# Shaping an antibody against an Enterobacteriaceae transcriptional regulator

How does an antibody cover a surface that mixes charge and grease? This site on a DNA-binding transcriptional regulator from Enterobacteriaceae sets lysines, arginines and a glutamate among aliphatic side chains and asparagines, mostly on helices. Every structure and binding verdict here comes from computation, not experiment.

Target: MKHELSSMKAFVILAESSSFNNAAKLLNITQPALTRRIKKMEEDLHIQLFERTTRKVTLTKAGKRLLPEARELIKKIR

Starting Fv: VH: EVQLVQSGAEVKKPGESLRISCKGSGYTFTSYLFEWVRQMPGKGLEWMGDIFLGNSNITYSPSFQGHVTISADKSISTAYLQWSSLKASDTAMYYCARTWTEDFSLEQYWGQGTLVTVSS VL: DIVMTQTPLSLPVTPGEPASISCKSSQSVSDNGQTFFFLTWYLQKPGQSPQLLIYWASDRASGVPDRFSGSGSGTDFTLKISRVEAEDVGVYYCQNILNDPWTFGQGTKLEIK

The two are predicted to dock like this:
Amino acid sequence: MKHELSSMKAFVILAESSSFNNAAKLLNITQPALTRRIKKMEEDLHIQLFERTTRKVTLTKAGKRLLPEARELIKKIR
Amino acid sequence: EVQLVQSGAEVKKPGESLRISCKGSGYTFTSYLFEWVRQMPGKGLEWMGDIFLGNSNITYSPSFQGHVTISADKSISTAYLQWSSLKASDTAMYYCARTWTEDFSLEQYWGQGTLVTVSS
Amino acid sequence: DIVMTQTPLSLPVTPGEPASISCKSSQSVSDNGQTFFFLTWYLQKPGQSPQLLIYWASDRASGVPDRFSGSGSGTDFTLKISRVEAEDVGVYYCQNILNDPWTFGQGTKLEIK
């Protein structure tokens, strides 16, 4: 529960800031730790959430569909 | 209780070197971001840059890149701001701060400031 | 760099009256509908360090009275004080925390008339 919510928060902050560096700063973790957290979430869901081929933070189609649901979950817990 | 304690006021001459410090206490510092902010006399706040103690990653504002050096010693939970050659225009109050998310809130603490005076 | 522009720069207010401070960014800081708004507000009282007032554009920091409120999205953000008290005197700053550099606005000096 807490780990899934922590990964969901990381996903939303990263998607909304569009910056790995800034998201990592706000989450108080390293960029490699953020990358691992996102990758684990992608593995657990069996989907890719961010494009691998760009330096810019870009959501996949699946990532764009998940984002509204992730936002709703976080707003309900808040 | 979280505290940020900065080193004392400094009076220097142009061309001298200086290192000021910001020491955190009150909890474990393995993953914290330390930020530096300048306030020139009678002026507003300017973000200078930060250092992440977890991996010593440093980010500079373009306005300060190459003018100051940010560093840290995580064994004593201390961040540093350093000049190799001070100028009169470096006269200012320097604050350290930390910012992070705690669950869904933003937490922040500020040091008391270090006044640096550079005059002939 | 994102430029943060505050208006007014000087704000004389009669005690008990409302006050409003505008902060405009040179590019969008956070779109409407986002969960995290990367805009913060600070108060620096005379002779003191800055203190956090509002985070995520609208959430009050711990210990901040409910007469302070923040709102806005995109490029336009507002800090409001419903009834100014003598203790509210100081300089108010907005700050972008969307990306580096985390730029501040110029400040708004609130004074009692």

Numbering is sequential along each chain. Antibody residues are marked heavy or light; all others are the target's. Each mutant is built on and compared with the incumbent, the best design so far.

## 1. Heavy F34M + heavy F52L

This mutant is predicted to bind worse. Heavy Phe52 in CDR-H2 rests against the target's Asn28–Thr30 loop, while heavy Phe34 makes no lasting contact. The mutant cannot be placed reliably, leaving the cause open.

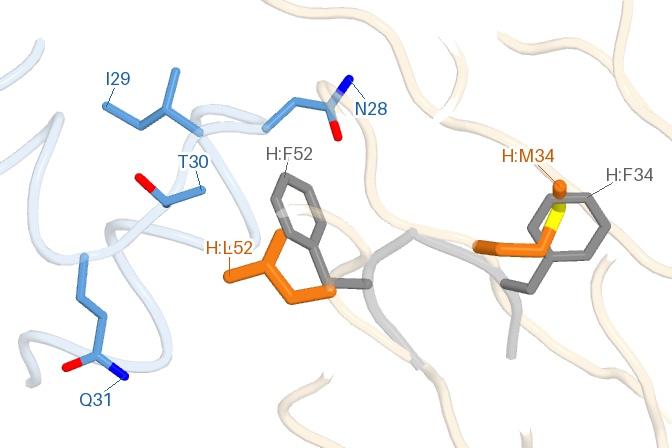
Heavy F52L and F34M near target Asn28–Gln31, with old side chains gray, new ones orange and target residues blue. In every panel, a dashed line is a polar contact in that particular model; the discussion ignores those that don't recur across predictions.

## 2. Heavy D50F + light F38R

Predicted binding is far worse, with no dependable pose. Phenylalanine cannot keep heavy Asp50's salt bridge to Lys25, and arginine brings charge where light Phe38 meets Glu16, Ser17 and Leu26. Either could be costly.

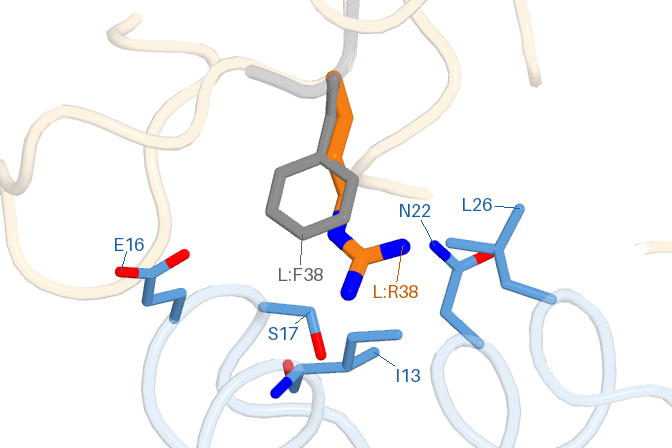
Light F38R, overlaid on the earlier pose, near Glu16, Ser17 and Leu26.

## 3. Heavy T59H + light F36R

Predicted binding is essentially unchanged. Heavy His59 gains a hydrogen bond to Asn21. Light Arg36 trades phenylalanine's packing against Val12 and Ile13 for a salt bridge to Glu16, while light Asp59 loses its bridge to Arg78. Gains and losses may cancel.

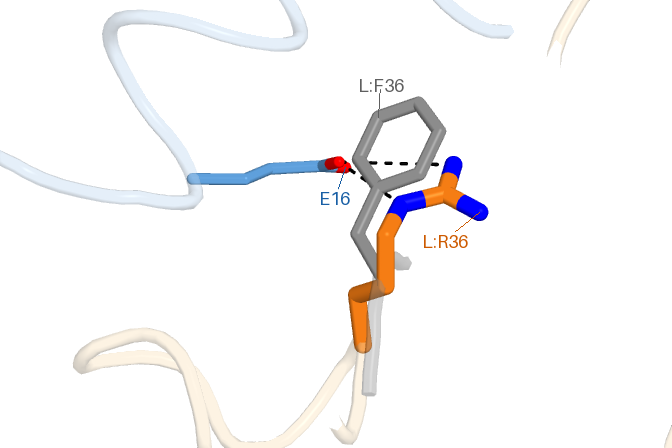
Light F36R beside Glu16, with the old binder overlaid on the new pose.

## 4. Heavy S31N + light I97L

The pair is predicted to bind worse. Heavy Ser31 and light Ile97 hydrogen-bond through their backbones to Asn28 and Asn22, respectively. Those bonds need no particular side chain, and the mutant's uncertain pose offers no explanation.

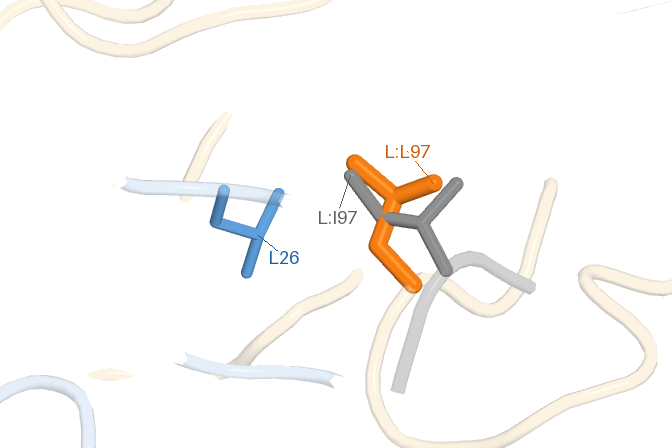
Light I97L beside Leu26.

## 5. Light G33R + light T35K

These CDR-L1 substitutions are predicted to bind far worse. Light Gly33 grazes Arg71, and light Thr35's backbone bonds to Glu16. No reliable pose emerges, but added positive charge near Arg71 and Lys75 plausibly causes repulsion.

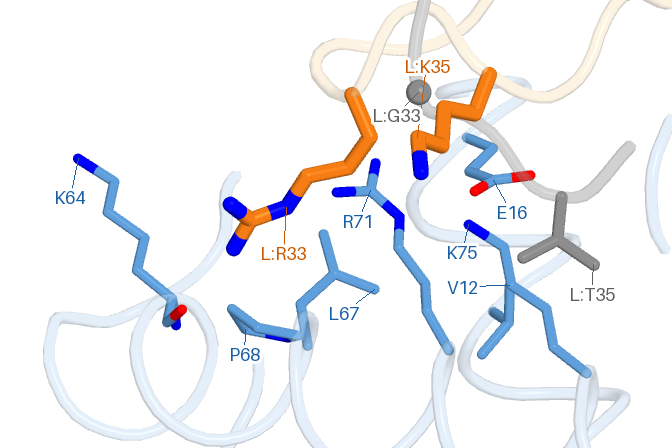
Light T35K and G33R, overlaid on the earlier pose, near Glu16, Arg71 and Lys75.

## 6. Heavy S31Q + heavy D103E

The model predicts far worse binding. Both side chains grow at positions whose backbones bond to the target, heavy Ser31 to Asn28 and heavy Asp103 to Lys9. Crowding is possible, though the pose is too uncertain to tell.

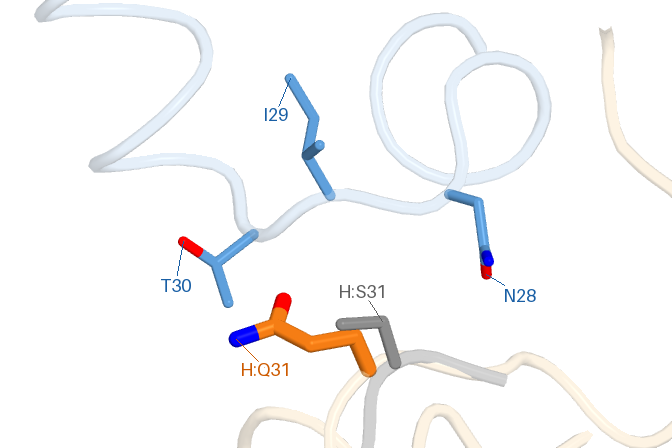
Heavy S31Q beside Asn28, Ile29 and Thr30.

## 7. Light D59E + light W102Y

Although conservative, this pair is predicted to bind far worse and lacks a trustworthy pose. Light Asp59 pairs with Arg78; light Trp102 in CDR-L3 hydrogen-bonds to Asn22 and covers Lys25 and Leu26. Similar chemistry may not replace exact reach and shape.

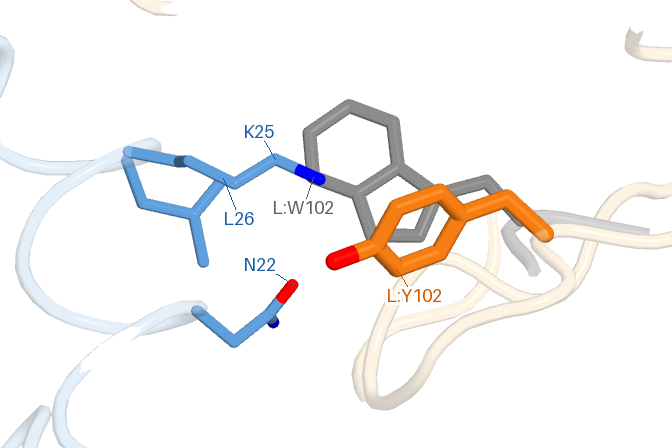
Light W102Y, overlaid on the earlier pose, near Asn22, Lys25 and Leu26.

## 8. Heavy D50Y + light G33V

The prediction is far worse binding, with placement unresolved. Valine adds bulk near Arg71, and tyrosine removes the charge facing Lys25. Both aromatic replacements of heavy Asp50 accompany large losses, suggesting its salt bridge matters, though neither is tested alone.

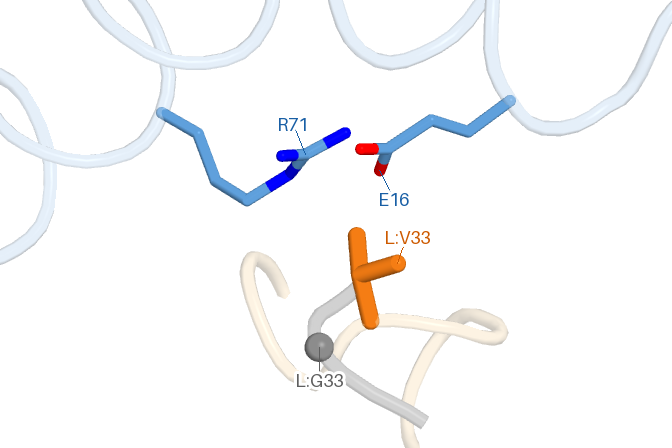
Light G33V near Glu16 and Arg71.

## 9. Light F38R + light D100E

This combination is predicted to bind worse and has no clear pose. Light Asp100 engages Asn21 and Lys25, which longer glutamate might overshoot. The recurring F38R also hints that a ring suits the surface by Leu26 better than a charge.

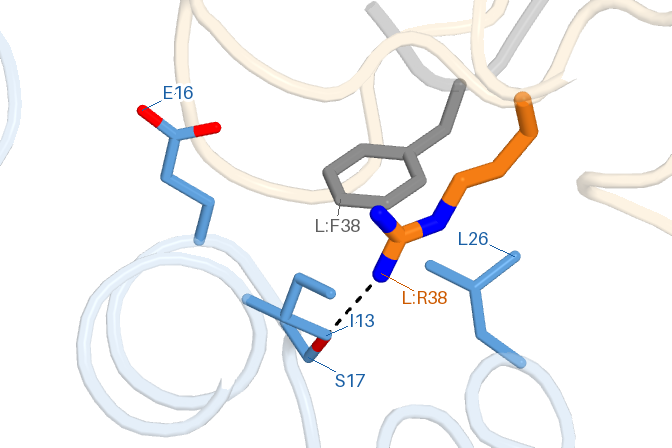
Light F38R near Ile13, Glu16, Ser17 and Leu26.

## 10. Light G33D + light T35V

The mutant is predicted to bind better and becomes the incumbent. Light Asp33 forms a salt bridge and a backbone hydrogen bond with Arg71, which glycine only brushed. Light Val35 keeps the backbone bond to Glu16, adds one to Arg78, and nestles among Val12, Arg71, Ile74, Lys75 and Arg78.

Valine is threonine's shape with a methyl replacing the hydroxyl, which probably suits a patch lined by aliphatic residues and the carbon stems of basic ones. Either substitution, or both, may supply the gain.

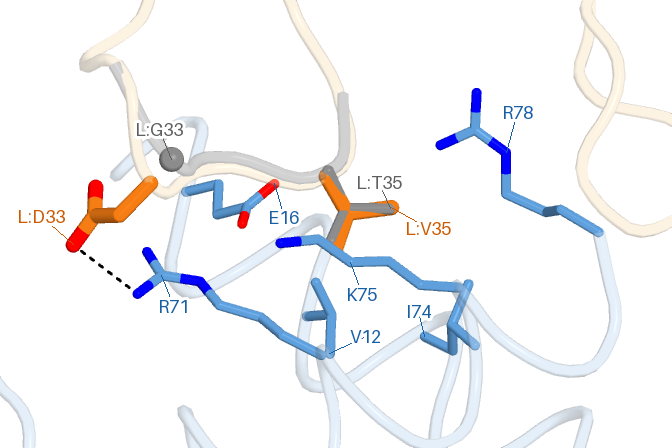
Light T35V and G33D among Val12, Glu16, Arg71, Ile74, Lys75 and Arg78.

## 11. Heavy S31G + light I97W

The mutant is predicted to bind about as well as the incumbent. Heavy Gly31 makes a backbone bond to Asn28, which serine now only skims. Light Trp97 keeps its backbone bond to Asn22 and reaches Leu26, but heavy Thr101 loses its backbone-to-backbone bond with Leu26, perhaps offsetting this.

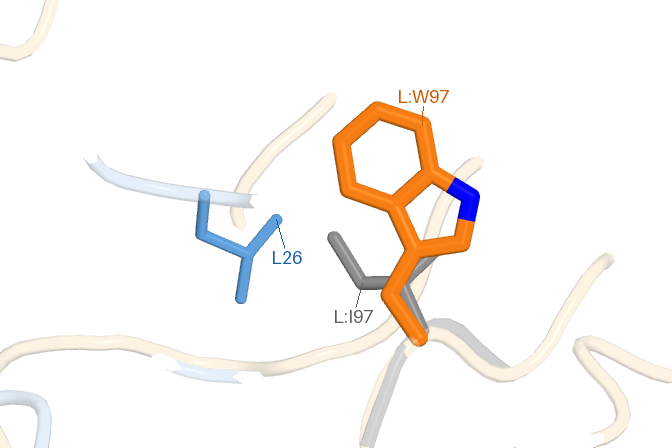
Light I97W beside Leu26.

## 12. Heavy F104L + light Q34D

Binding is predicted to be worse. Heavy Phe104 in CDR-H3 spans Lys9, Ile74, Ile77 and Arg78; leucine retains only Ile74 of these, shifting toward Val12, Ile13 and Arg71. Light Asp34 loses glutamine's contact with Glu16, possibly through like-charge repulsion, and light Asp33's salt bridge also disappears.

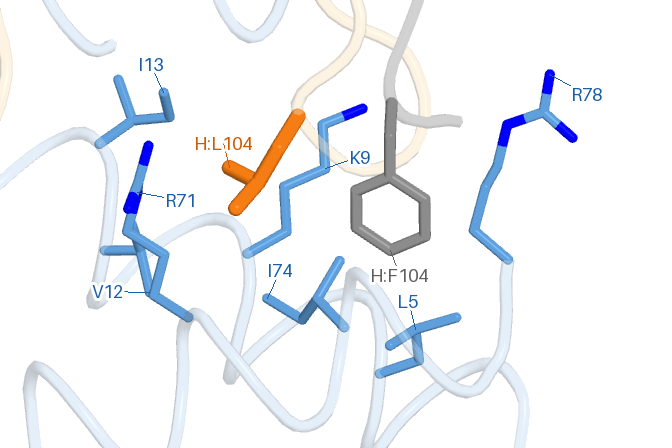
Heavy F104L among Lys9, Val12, Ile13, Arg71, Ile74 and Arg78.

## 13. Heavy F52L + light V35L

No real change in binding is predicted. Light Leu35 fills much the same patch as valine but loses Arg78. Heavy Leu52 touches Asn28 and Thr30 instead of Ile29 and Thr30. Both sites seem to tolerate another nonpolar shape.

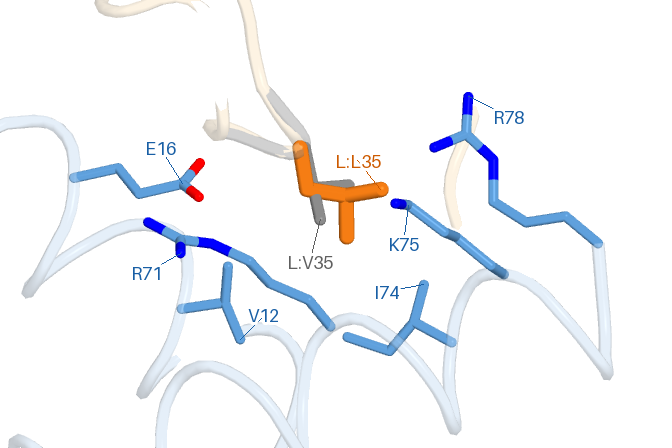
Light V35L among Val12, Arg71, Ile74, Lys75 and Arg78.

## 14. Heavy S31N + heavy F52L

Together these are predicted to bind better, and both carry forward. Heavy Asn31 in CDR-H1 hydrogen-bonds with Asn28 through both residues' backbones, where serine made only glancing contact. Heavy Leu52 recedes from the target, while heavy Asn55 reaches Thr30 and heavy Thr59 bonds to Asn21.

The smaller side chain may let its neighbours settle closer. Each substitution appeared earlier in a losing pair, so partners and background seem to matter.

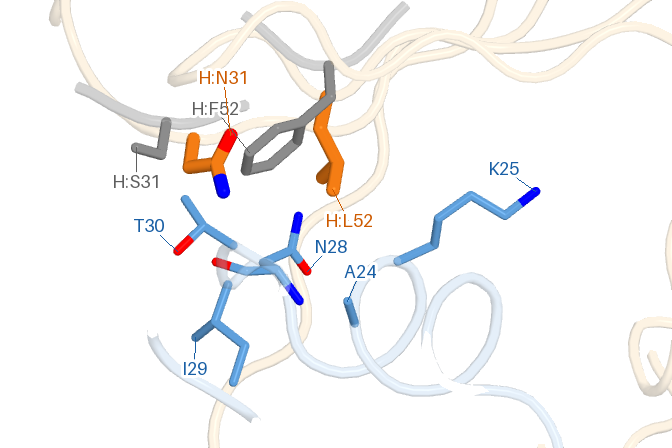
Heavy F52L and S31N near Ala24, Lys25 and Asn28–Thr30.

## 15. Heavy Y32F + light V35D

Far worse binding is predicted, without a credible pose. Heavy Tyr32 hardly meets Asn28, so suspicion falls on light Asp35, which would put a carboxylate against Val12 and Ile74, near Glu16. Both charges tried here accompany large losses, consistent with a nonpolar preference.

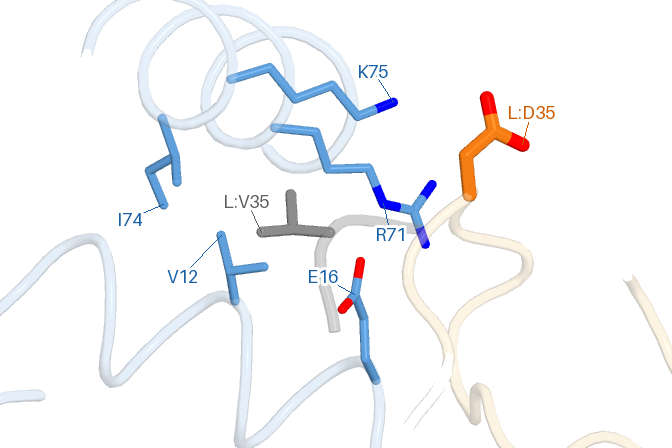
Light V35D, overlaid on the earlier pose, near Val12, Glu16 and Ile74.

## 16. Heavy N57H + light Q34F

This pair is predicted to bind better and takes over as incumbent. Heavy His57 preserves asparagine's hydrogen bond to Asn21. Light Phe34 gives up glutamine's bond to the Glu16 backbone but lies against both Glu16 and Arg71, and light Asp33 gains a backbone bond to Arg71. The ring's broader packing is a plausible, unisolated cause.

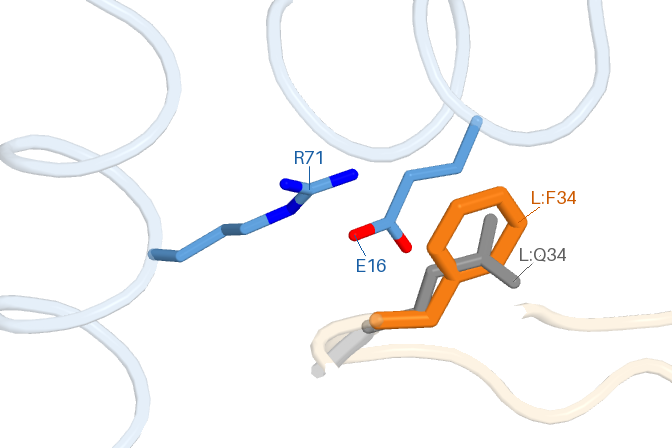
Light Q34F beside Glu16 and Arg71.

## 17. Heavy T99L + heavy D103G

Predicted binding holds level. Heavy Leu99 and heavy Gly103 retain their predecessors' backbone bonds to Asn28 and Lys9, respectively, although heavy Thr101 loses a bond to Asn28. These positions appear to work mainly through the backbone.

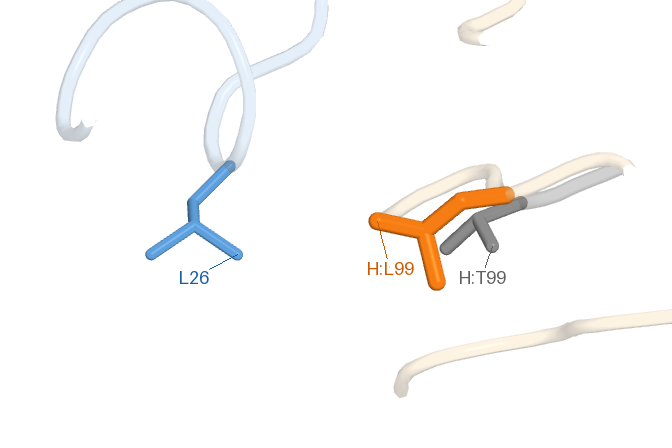
Heavy T99L beside Leu26.

## 18. Heavy T99M + heavy W100Y

The mutant is predicted to bind worse. Heavy Met99 keeps its backbone bond and adds contact with Leu26, while heavy Tyr100 meets Asn28 as tryptophan did. However, heavy Asn31's packing against Asn28 and a heavy Thr101 bond to it vanish, suggesting a looser fit around that loop.

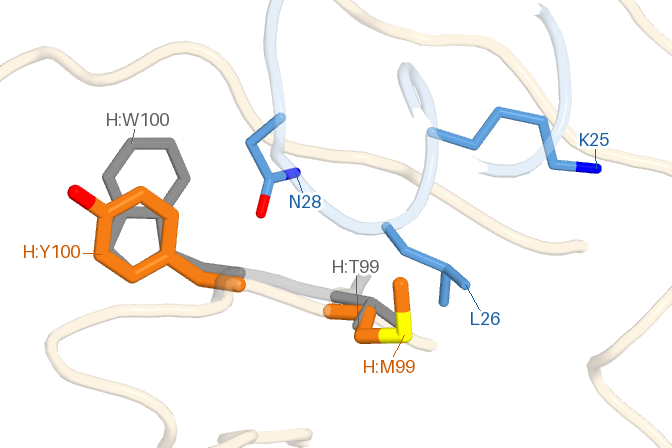
Heavy T99M and W100Y near Lys25, Leu26 and Asn28.

## What this target wants

Mutant 16 is the best design, predicted to bind far better than the start, with a confidently modelled interface. It carries heavy S31N + F52L + N57H and light G33D + Q34F + T35V.

Final Fv: VH: EVQLVQSGAEVKKPGESLRISCKGSGYTFTNYLFEWVRQMPGKGLEWMGDILLGNSHITYSPSFQGHVTISADKSISTAYLQWSSLKASDTAMYYCARTWTEDFSLEQYWGQGTLVTVSS VL: DIVMTQTPLSLPVTPGEPASISCKSSQSVSDNDFVFFFLTWYLQKPGQSPQLLIYWASDRASGVPDRFSGSGSGTDFTLKISRVEAEDVGVYYCQNILNDPWTFGQGTKLEIK

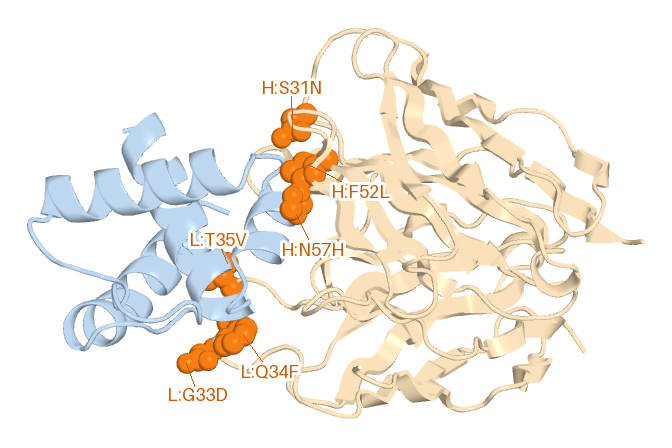
The final complex, target pale blue and antibody pale orange, with substituted side chains as orange spheres.

The predictions favor acids facing the target's basic residues: heavy Asp50 and light Asp100 at Lys25, light Asp33 at Arg71, and light Asp59 at Arg78. Between the charges they favor nonpolar packing, with valine or leucine at light 35 and rings at light 34, light 38, light 102 and heavy 104. Hydrogen bonds complete the interface, from heavy Asn31 and Thr101 to Asn28, and from heavy His57 and Thr59 to Asn21.

Because substitutions come in pairs, the cautions are inferences. The predictions disfavor charge at light 35, arginine at light 33 or 38, aromatics at heavy 50, and smaller side chains in place of heavy Trp100, heavy Phe104 or light Trp102. Even lengthening an interface aspartate to glutamate accompanies worse predicted binding.